The starting design is a 125-residue nanobody directed at the bacterial large ribosomal subunit protein uL24, and it sits with all three CDRs against a patch of strands and adjoining loops. The structures and binding effects described here are all computed, and none has been measured.

Target: MRLKRGDQVQVLAGEDRGKGPAEILRVLHETGHVIVKGVNMQTKHVRRSQEDPKGGVREQEGKVHASNVLMWSDKLKRGVRLRYEVRDGKKVRVGTCGTVFD

Starting design: QVQLVESGGGSVQAGGSLRLSCAASGYTSSIYAMGWFRQAPGKEREGVAALGIFSGRTYYADSVKGRFTVSLDNAKNTVYLQMNSLKPEDTALYYCAAAVQSPVGFGGVEDYAYWGQGTQVTVSA

Backbone model:
């Protein structure tokens, strides 16, 4: 997957379409998904316990398929596609904006 | 990294209304929830109202339900507390606070990482 934890992205689909920049919190390599800050917010009930005596609702990000996000270009203020280039014998990520993301 | 500035406090007679504002600046993208707390002299700081930034879900202390309303203006990074039907027991220093992780429900003081300096609300009989 070309995307990494800490990357800023723009969301392309769903209720959060157009949100950006938004930080990737985690990459789920096995399924091709990402967790993106503030995106696909879901609610979970937290049961009453000694640590949470009242219990309640916790909000947290659900997964987003990587095809529904693009790397954020600060230069263009929008999502851009990535390609790999070899520079000094290393594979680096380059946006269509020309920015090297590493 | 996050600065919170409250405004709108003041003196009012019982039955009156006030609207508090809390403007957030700095690294506001880190915020998951904003809340209002209050502290009367000699008492512990208590939660009043809170709002989840992404969901819009609101939480209220039982003592203020039906009288207070928390709302968000995303464009201005500002949270409001509309306080109606004010009572002398609402007299307190009101603080705005921000959480950088989503609390369970309202959460507690320990769940909020950033705090404003407070704005005084005084309700006379």
């Amino acid at each position: 997957m070309r995307l990494k934890r800490g990357d800023q992205v723009q969301v392309l689909a769903g209720e959060d379409r157009g949100k950006g920049p938004a930080e990737i919190l985690r990459v789920l390599h096995e399924t091709g998904h990402v967790i993106v800050k503030g995106v696909n917010m879901q609610t979970k009930h937290v049961r009453r316990s000694q640590e949470d005596p009242k219990g309640g609702v916790r909000e947290q990000e659900g997964k987003v398929h990587a095809s529904n996000v693009l790397m954020w270009s600060d230069k263009l203020k929008r999502g851009v596609r990535l390609r790999y280039e070899v520079r000094d014998g290393k594979k680096v990520r380059v946006g269509t904006c020309g920015t090297v993301f590493d | 990294q996050v600065q919170l500035v409250e405004s709108g406090g003041g003196s009012v007679q019982a039955g009156g209304s006030l609207r508090l504002s809390c403007a957030a600046s700095g690294y506001t993208s880190s915020i998951y929830a904003m809340g209002w707390f209050r502290q009367a002299p000699g008492k512990e700081r208590e939660g009043v109202a809170a709002l989840g930034i992404f969901s819009g879900r609101t939480y209220y202390a039982d003592s203020v339900k039906g009288r207070f309303t928390v709302s968000l203006d995303n464009a201005k990074n500002t949270v409001y507390l509309q306080m109606n039907s004010l009572k002398p027991e609402d007299t307190a220093l009101y603080y705005c606070a921000a959480a950088v992780q989503s609390p369970v429900g309202f959460g507690g003081v320990e769940d909020y990482a950033y705090w404003g300096q407070g704005t005084q609300v005084t309700v006379s009989a």

Numbering runs sequentially along each chain, with no antibody scheme. In CDR1, Y32 lies against target K37 and E61 and hydrogen-bonds to the latter. In CDR2, F54 covers target G38 and M41, while S55 and R57 meet target E59 through a hydrogen bond and a salt bridge. CDR3 follows the target's 56–59 stretch through S102, V104 and G105. Each step is compared with the parent sequence, meaning the best design up to that point.

## Step 1: Y32N

The thing to know about Y32N is that it greatly weakens the predicted interaction. The CDR1 tyrosine both rests on target K37 and reaches target E61 with a hydrogen bond. Asparagine is probably too short to do both, though the variant has no reliable pose to confirm that. It is not kept.

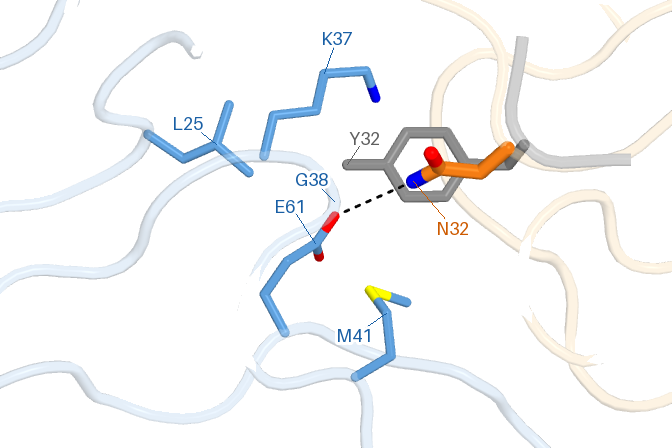
Y32N near target K37, M41 and E61, with the old side chain gray, the new one orange and target residues blue. In every panel, a dashed line is a polar contact in that particular model; a bond that most other predictions lack is treated as absent in the text.

## Step 2: F54M

The complex with the F54M variant is predicted to be less tight than the parent's. The CDR2 phenylalanine lies over target G38 and M41, and a glycine leaves backbone exposed for a flat ring to cover. Flexible methionine may fit less well despite being hydrophobic, but its placement is uncertain. F54 stays.

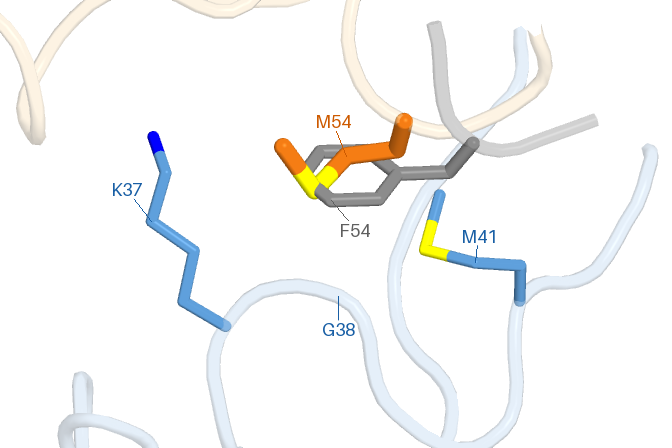
F54M beside target K37, G38 and M41.

## Step 3: Y27H, Y32H, Y59S

With Y27H, Y32H and Y59S, the binder is expected to hold the target far less tightly, and no dependable pose emerges. In the parent, Y27 in CDR1 only grazes target E23, and Y59 in CDR2 grazes target V57 and E59. Y32 has the most to lose, so I suspect the shorter histidine there, although the substitutions cannot be separated. None is kept.

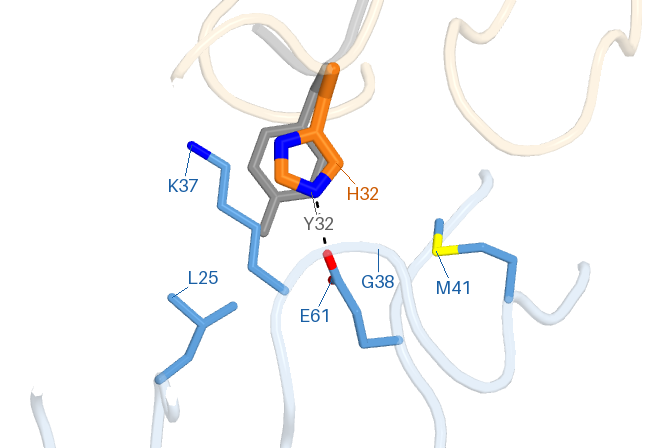
Y32H near target K37, M41 and E61.

## Step 4: S102N, P103R, G107L

Together, the CDR3 substitutions S102N, P103R and G107L strengthen the predicted interaction, and the pose shifts. S102 had hydrogen bonds to target R58 and the E59 backbone, whereas N102 bonds to target E61. P103 only brushed the target, while R103 lies against target R58, where the packing may offset the like charges. Position 107 has no lasting contact either way.

Elsewhere, Y32 gains packing on target M41, and Y59 and F106 engage target E59. In exchange, V104 leaves target G56 and R58, and G105 loses its backbone bond to target V57. The credit belongs to the set, which becomes the parent sequence.

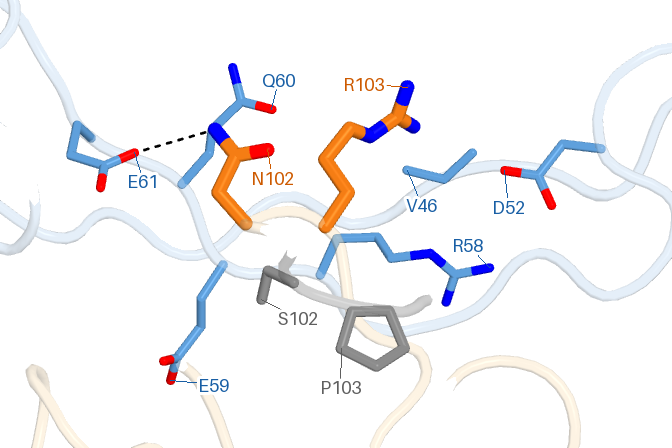
S102N and P103R near target R58, E59, Q60 and E61.

## Step 5: F54L, Y59N, N102Y

The complex carrying F54L, Y59N and N102Y is predicted to be much weaker than the parent's. All of these positions are in use: F54 covers target K37, G38 and M41, Y59 contacts target V57 and E59, and N102 bonds to target E61. Losing the CDR2 rings or adding bulk at 102 could be responsible, but the pose is too uncertain to say. The set is dropped.

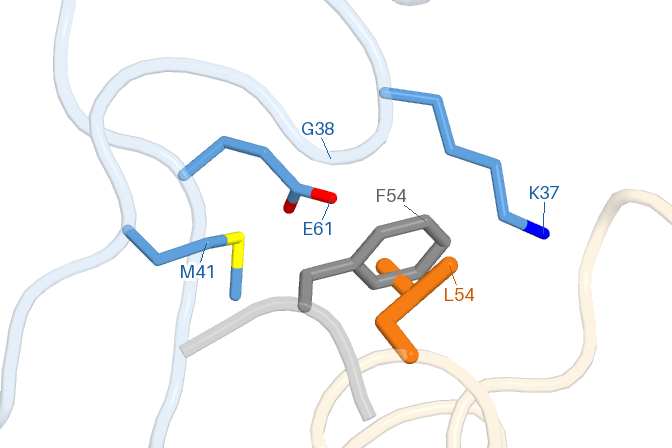
F54L beside target K37, G38, M41 and E61.

## Step 6: G52Q

The G52Q variant is expected to bind far less tightly than the parent and cannot be placed reliably. G52 in CDR2 makes only glancing contact with target E59, but S55 and Y59 both bond to that glutamate. A side chain at 52 may intrude on this arrangement or alter the loop's shape. Glycine stays.

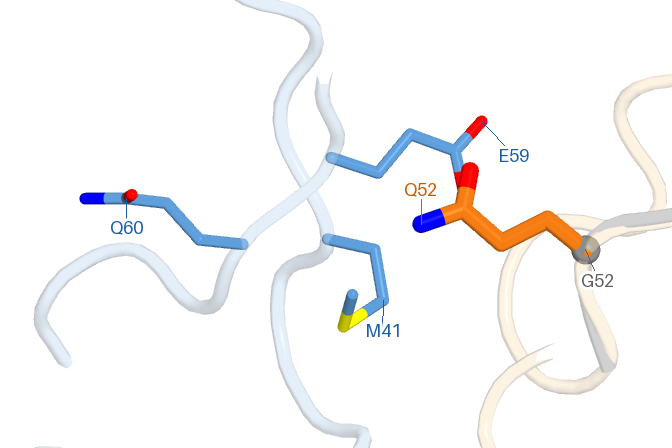
G52Q laid onto the parent pose, near target M41, E59 and Q60.

## Step 7: F54A, R103W, G105Y

Combining F54A, R103W and G105Y sharply weakens the predicted interaction. W103 removes the like-charge pairing and spreads over target K44, V46, R58 and Q60. Y105 reaches target K54 and R58, where glycine made little contact. A54, however, retains only target G38, giving up K37 and M41. The new CDR3 packing may fail to repay that loss, though no substitution is isolated. The parent stands.

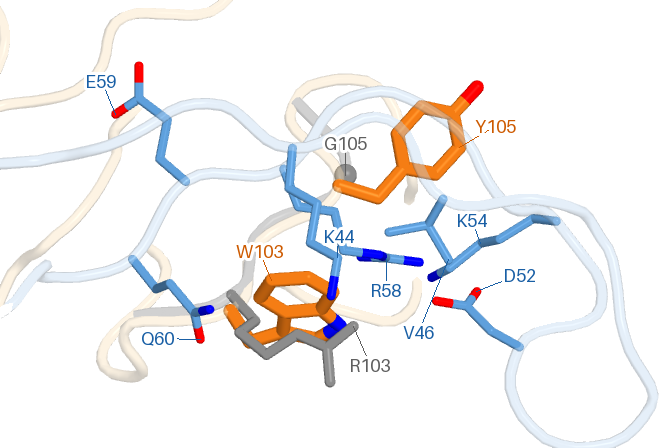
R103W and G105Y among target K44, V46, K54, R58 and Q60.

## Step 8: F54Q

The F54Q complex is modelled as much weaker than the parent's, with no trustworthy pose. Glutamine offers a flexible, polar side chain where phenylalanine covers target G38, M41 and the side of K37. Read alongside methionine, leucine and alanine, this suggests a preference for a broad aromatic face. F54 is retained.

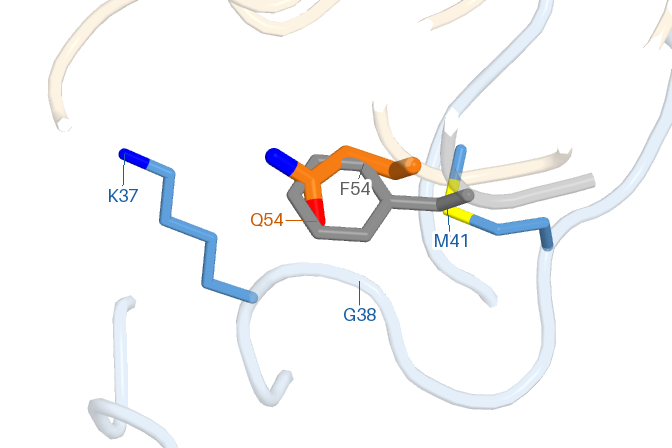
F54Q beside target K37, G38 and M41.

## Step 9: F106L

The F106L variant is predicted to bind more tightly than the parent. In CDR3, F106 rested on target E59 alone, while L106 lies along target V57, R58 and E59 and makes a backbone hydrogen bond with V57. V104 also gains a backbone bond with target E59, and Y59 a hydrogen bond to target T43. My reading is that the smaller side chain lets the loop pair with the target strand. This becomes the parent sequence.

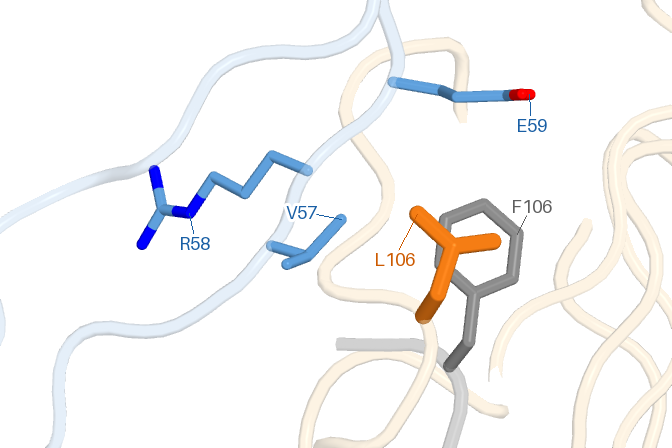
F106L alongside target V57, R58 and E59.

## Step 10: G105I

What G105I does is strengthen the predicted interaction. Glycine only skimmed target V57 and R58, whereas isoleucine packs against target G55, G56 and R58. It probably fills open space, and its β-branching suits an extended backbone. Y59 loses its bond to target T43 and L106 its packing on target V57, but I105 is carried forward into the parent sequence.

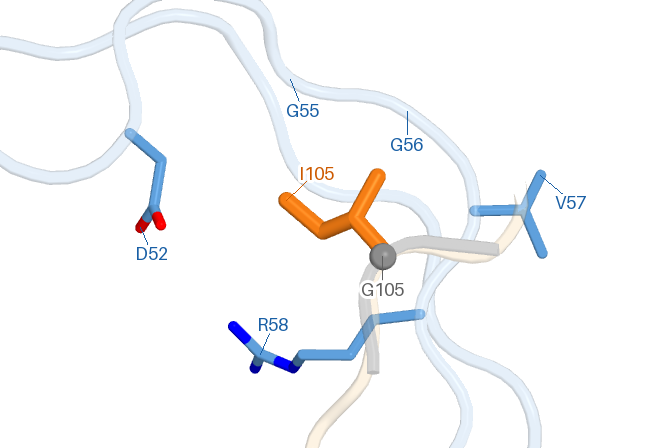
G105I near target G55, G56, V57 and R58.

## Step 11: G52S, S55T, A113D

The complex with G52S, S55T and A113D is predicted to be less tight than the parent's. S52 adds a hydrogen bond to target E59, and T55 keeps serine's contacts while also packing on that glutamate. Position 113 in CDR3 stays clear of the target. Meanwhile F54 loses target M41, R57 trades its bond to the target M41 backbone for one to T43, and Y59 comes off target T43. The added bond may come at the cost of CDR2's overall fit. The set is not kept.

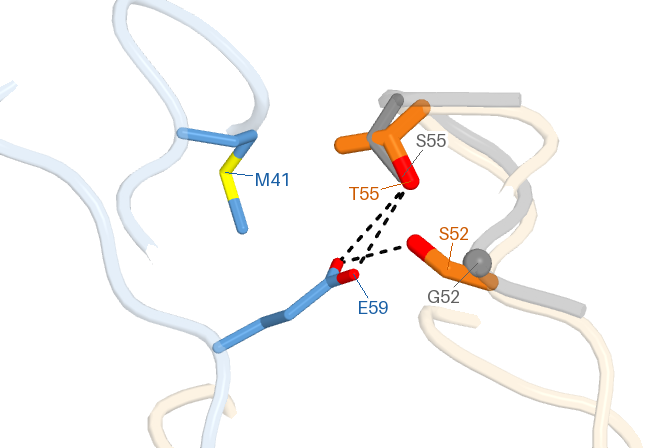
G52S and S55T near target M41 and E59.

## Step 12: S30D

The S30D variant is expected to bind about as tightly as the parent. This CDR1 position goes from a marginal contact with target K37 to a salt bridge. Such a pair at the rim may only repay the cost of displacing water. S30 stays.

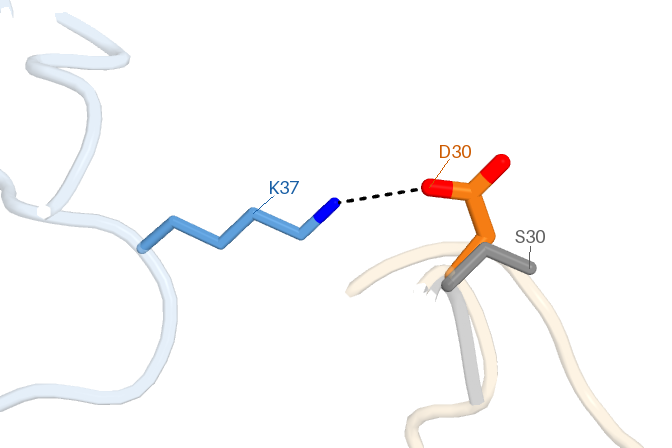
S30D beside target K37.

## Step 13: Q101R

Q101R leaves the predicted interaction essentially alone. Neither side chain at this CDR3 position makes a persistent contact with the target, so the added charge appears to have nothing to act on. The parent is unchanged.

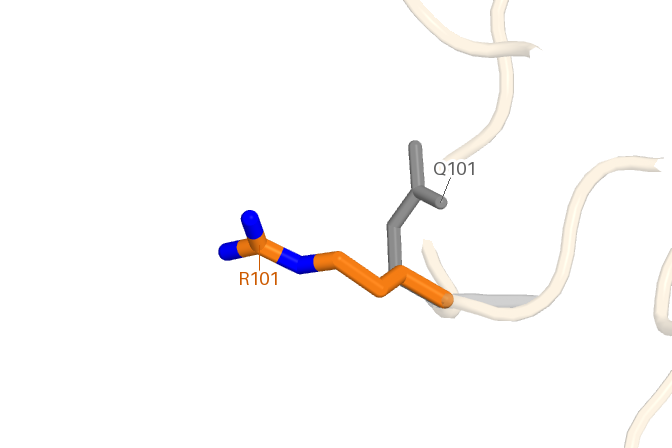
Close-up of Q101R, with no target residue near enough to draw.

## Step 14: Y59D

The Y59D complex is computed to be far weaker than the parent's. Y59 spans target T43, V57 and E59 and hydrogen-bonds to the glutamate. Aspartate keeps only target V57 and brings a negative charge toward that acidic residue. R57 also loses its bond to the target M41 backbone, and L106 its packing on target R58, suggesting that the ring supports its neighbors. Y59 stays.

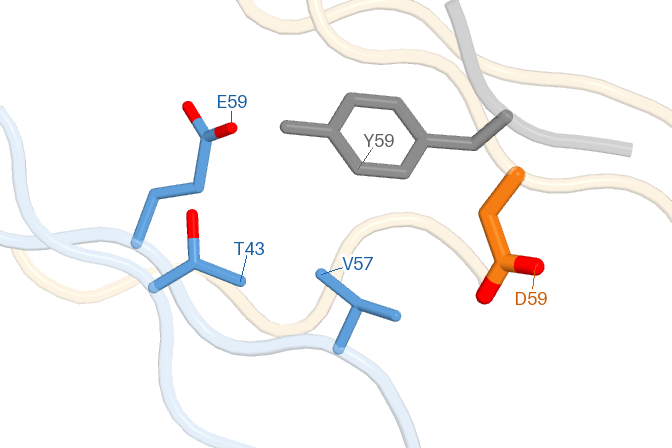
Y59D near target T43, V57 and E59.

## Step 15: S55T, G108S, D111S

With S55T, G108S and D111S, the binder is predicted to hold the target about as tightly as the parent. T55 again adds packing on target E59, while R57 loses its bond to target M41 and Y59 its packing on target T43. In CDR3, S108 just brushes target K54 and position 111 remains out of contact. Threonine thus seems tolerable at 55, pointing tentatively to G52S or A113D in step 11. Nothing is carried forward.

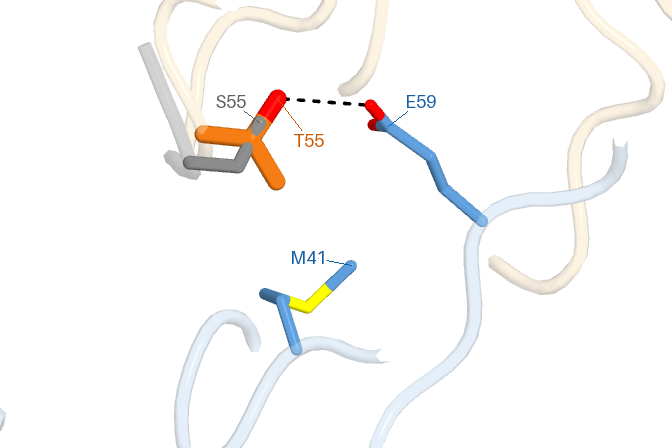
S55T beside target M41 and E59.

## Step 16: E110K

The thing about E110K is that it makes little difference to the predicted interaction. The CDR3 glutamate was in slight contact with target K54. Lysine instead forms a salt bridge with target D52, and I105 gains packing on target V46. As with S30D, a peripheral charge pair seems to buy little, and it is not kept.

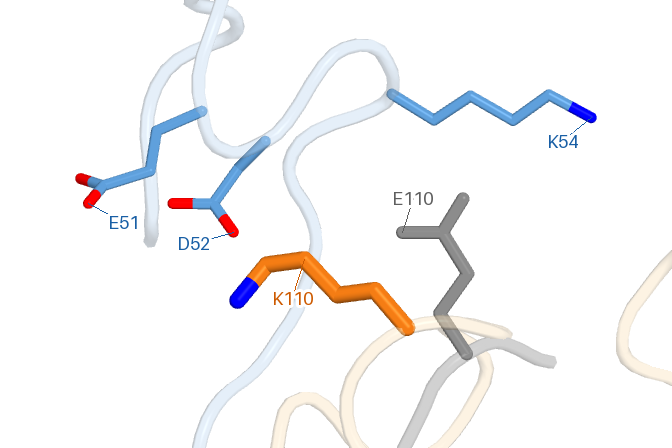
E110K near target E51, D52 and K54.

## Step 17: Y32L

The Y32L complex is predicted to be much weaker than the parent's. Leucine keeps target K37 but loses M41 and E61, including the hydrogen bond. R57 and Y59 also lose their contacts with target M41 and T43, respectively. With the asparagine and histidine variants, this suggests that the site needs tyrosine's reach and hydroxyl together. Y32 stays.

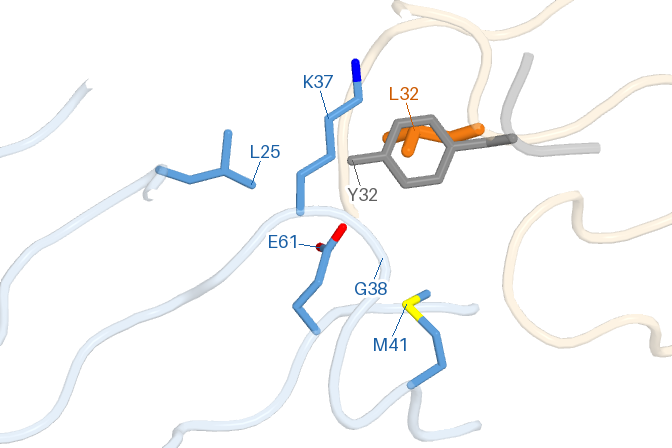
Y32L near target K37, M41 and E61.

## The final design

The best design is the one from step 10, carrying S102N, P103R, G105I, F106L and G107L. It is predicted to bind far more tightly than the start, with a confidently modelled interface.

Final design: QVQLVESGGGSVQAGGSLRLSCAASGYTSSIYAMGWFRQAPGKEREGVAALGIFSGRTYYADSVKGRFTVSLDNAKNTVYLQMNSLKPEDTALYYCAAAVQNRVILLGVEDYAYWGQGTQVTVSA

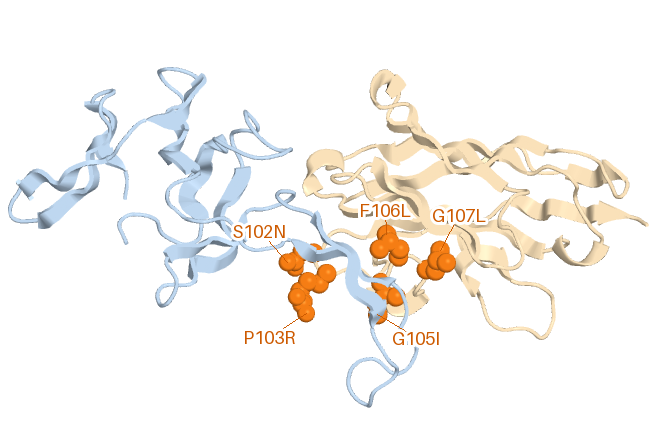
The whole final complex, with the target pale blue, the binder pale orange and side chains that differ from the start as orange spheres.

## What this target wants

The predictions favor aromatic residues in CDR1 and CDR2: Y32 across target K37, M41 and E61, F54 over target K37, G38 and M41, and Y59 across target T43, V57 and E59. They also favor glycine at 52 and a small hydroxyl side chain at 55 to bond to target E59. R57 adds a bond to the target M41 backbone, and framework E44 pairs with target K54, though neither is tested by substitution.

In CDR3, the favored arrangement pairs the backbone of R103, V104 and L106 with target E59 and V57, while N102 bonds to target E61. Aliphatic side chains suit this stretch, with isoleucine at 105 and leucine at 106 each improving predicted binding as a single substitution.

The models argue against replacing the aromatic anchors, crowding position 52 or putting an acid at binder position 59. New salt bridges at the rim bring no predicted gain.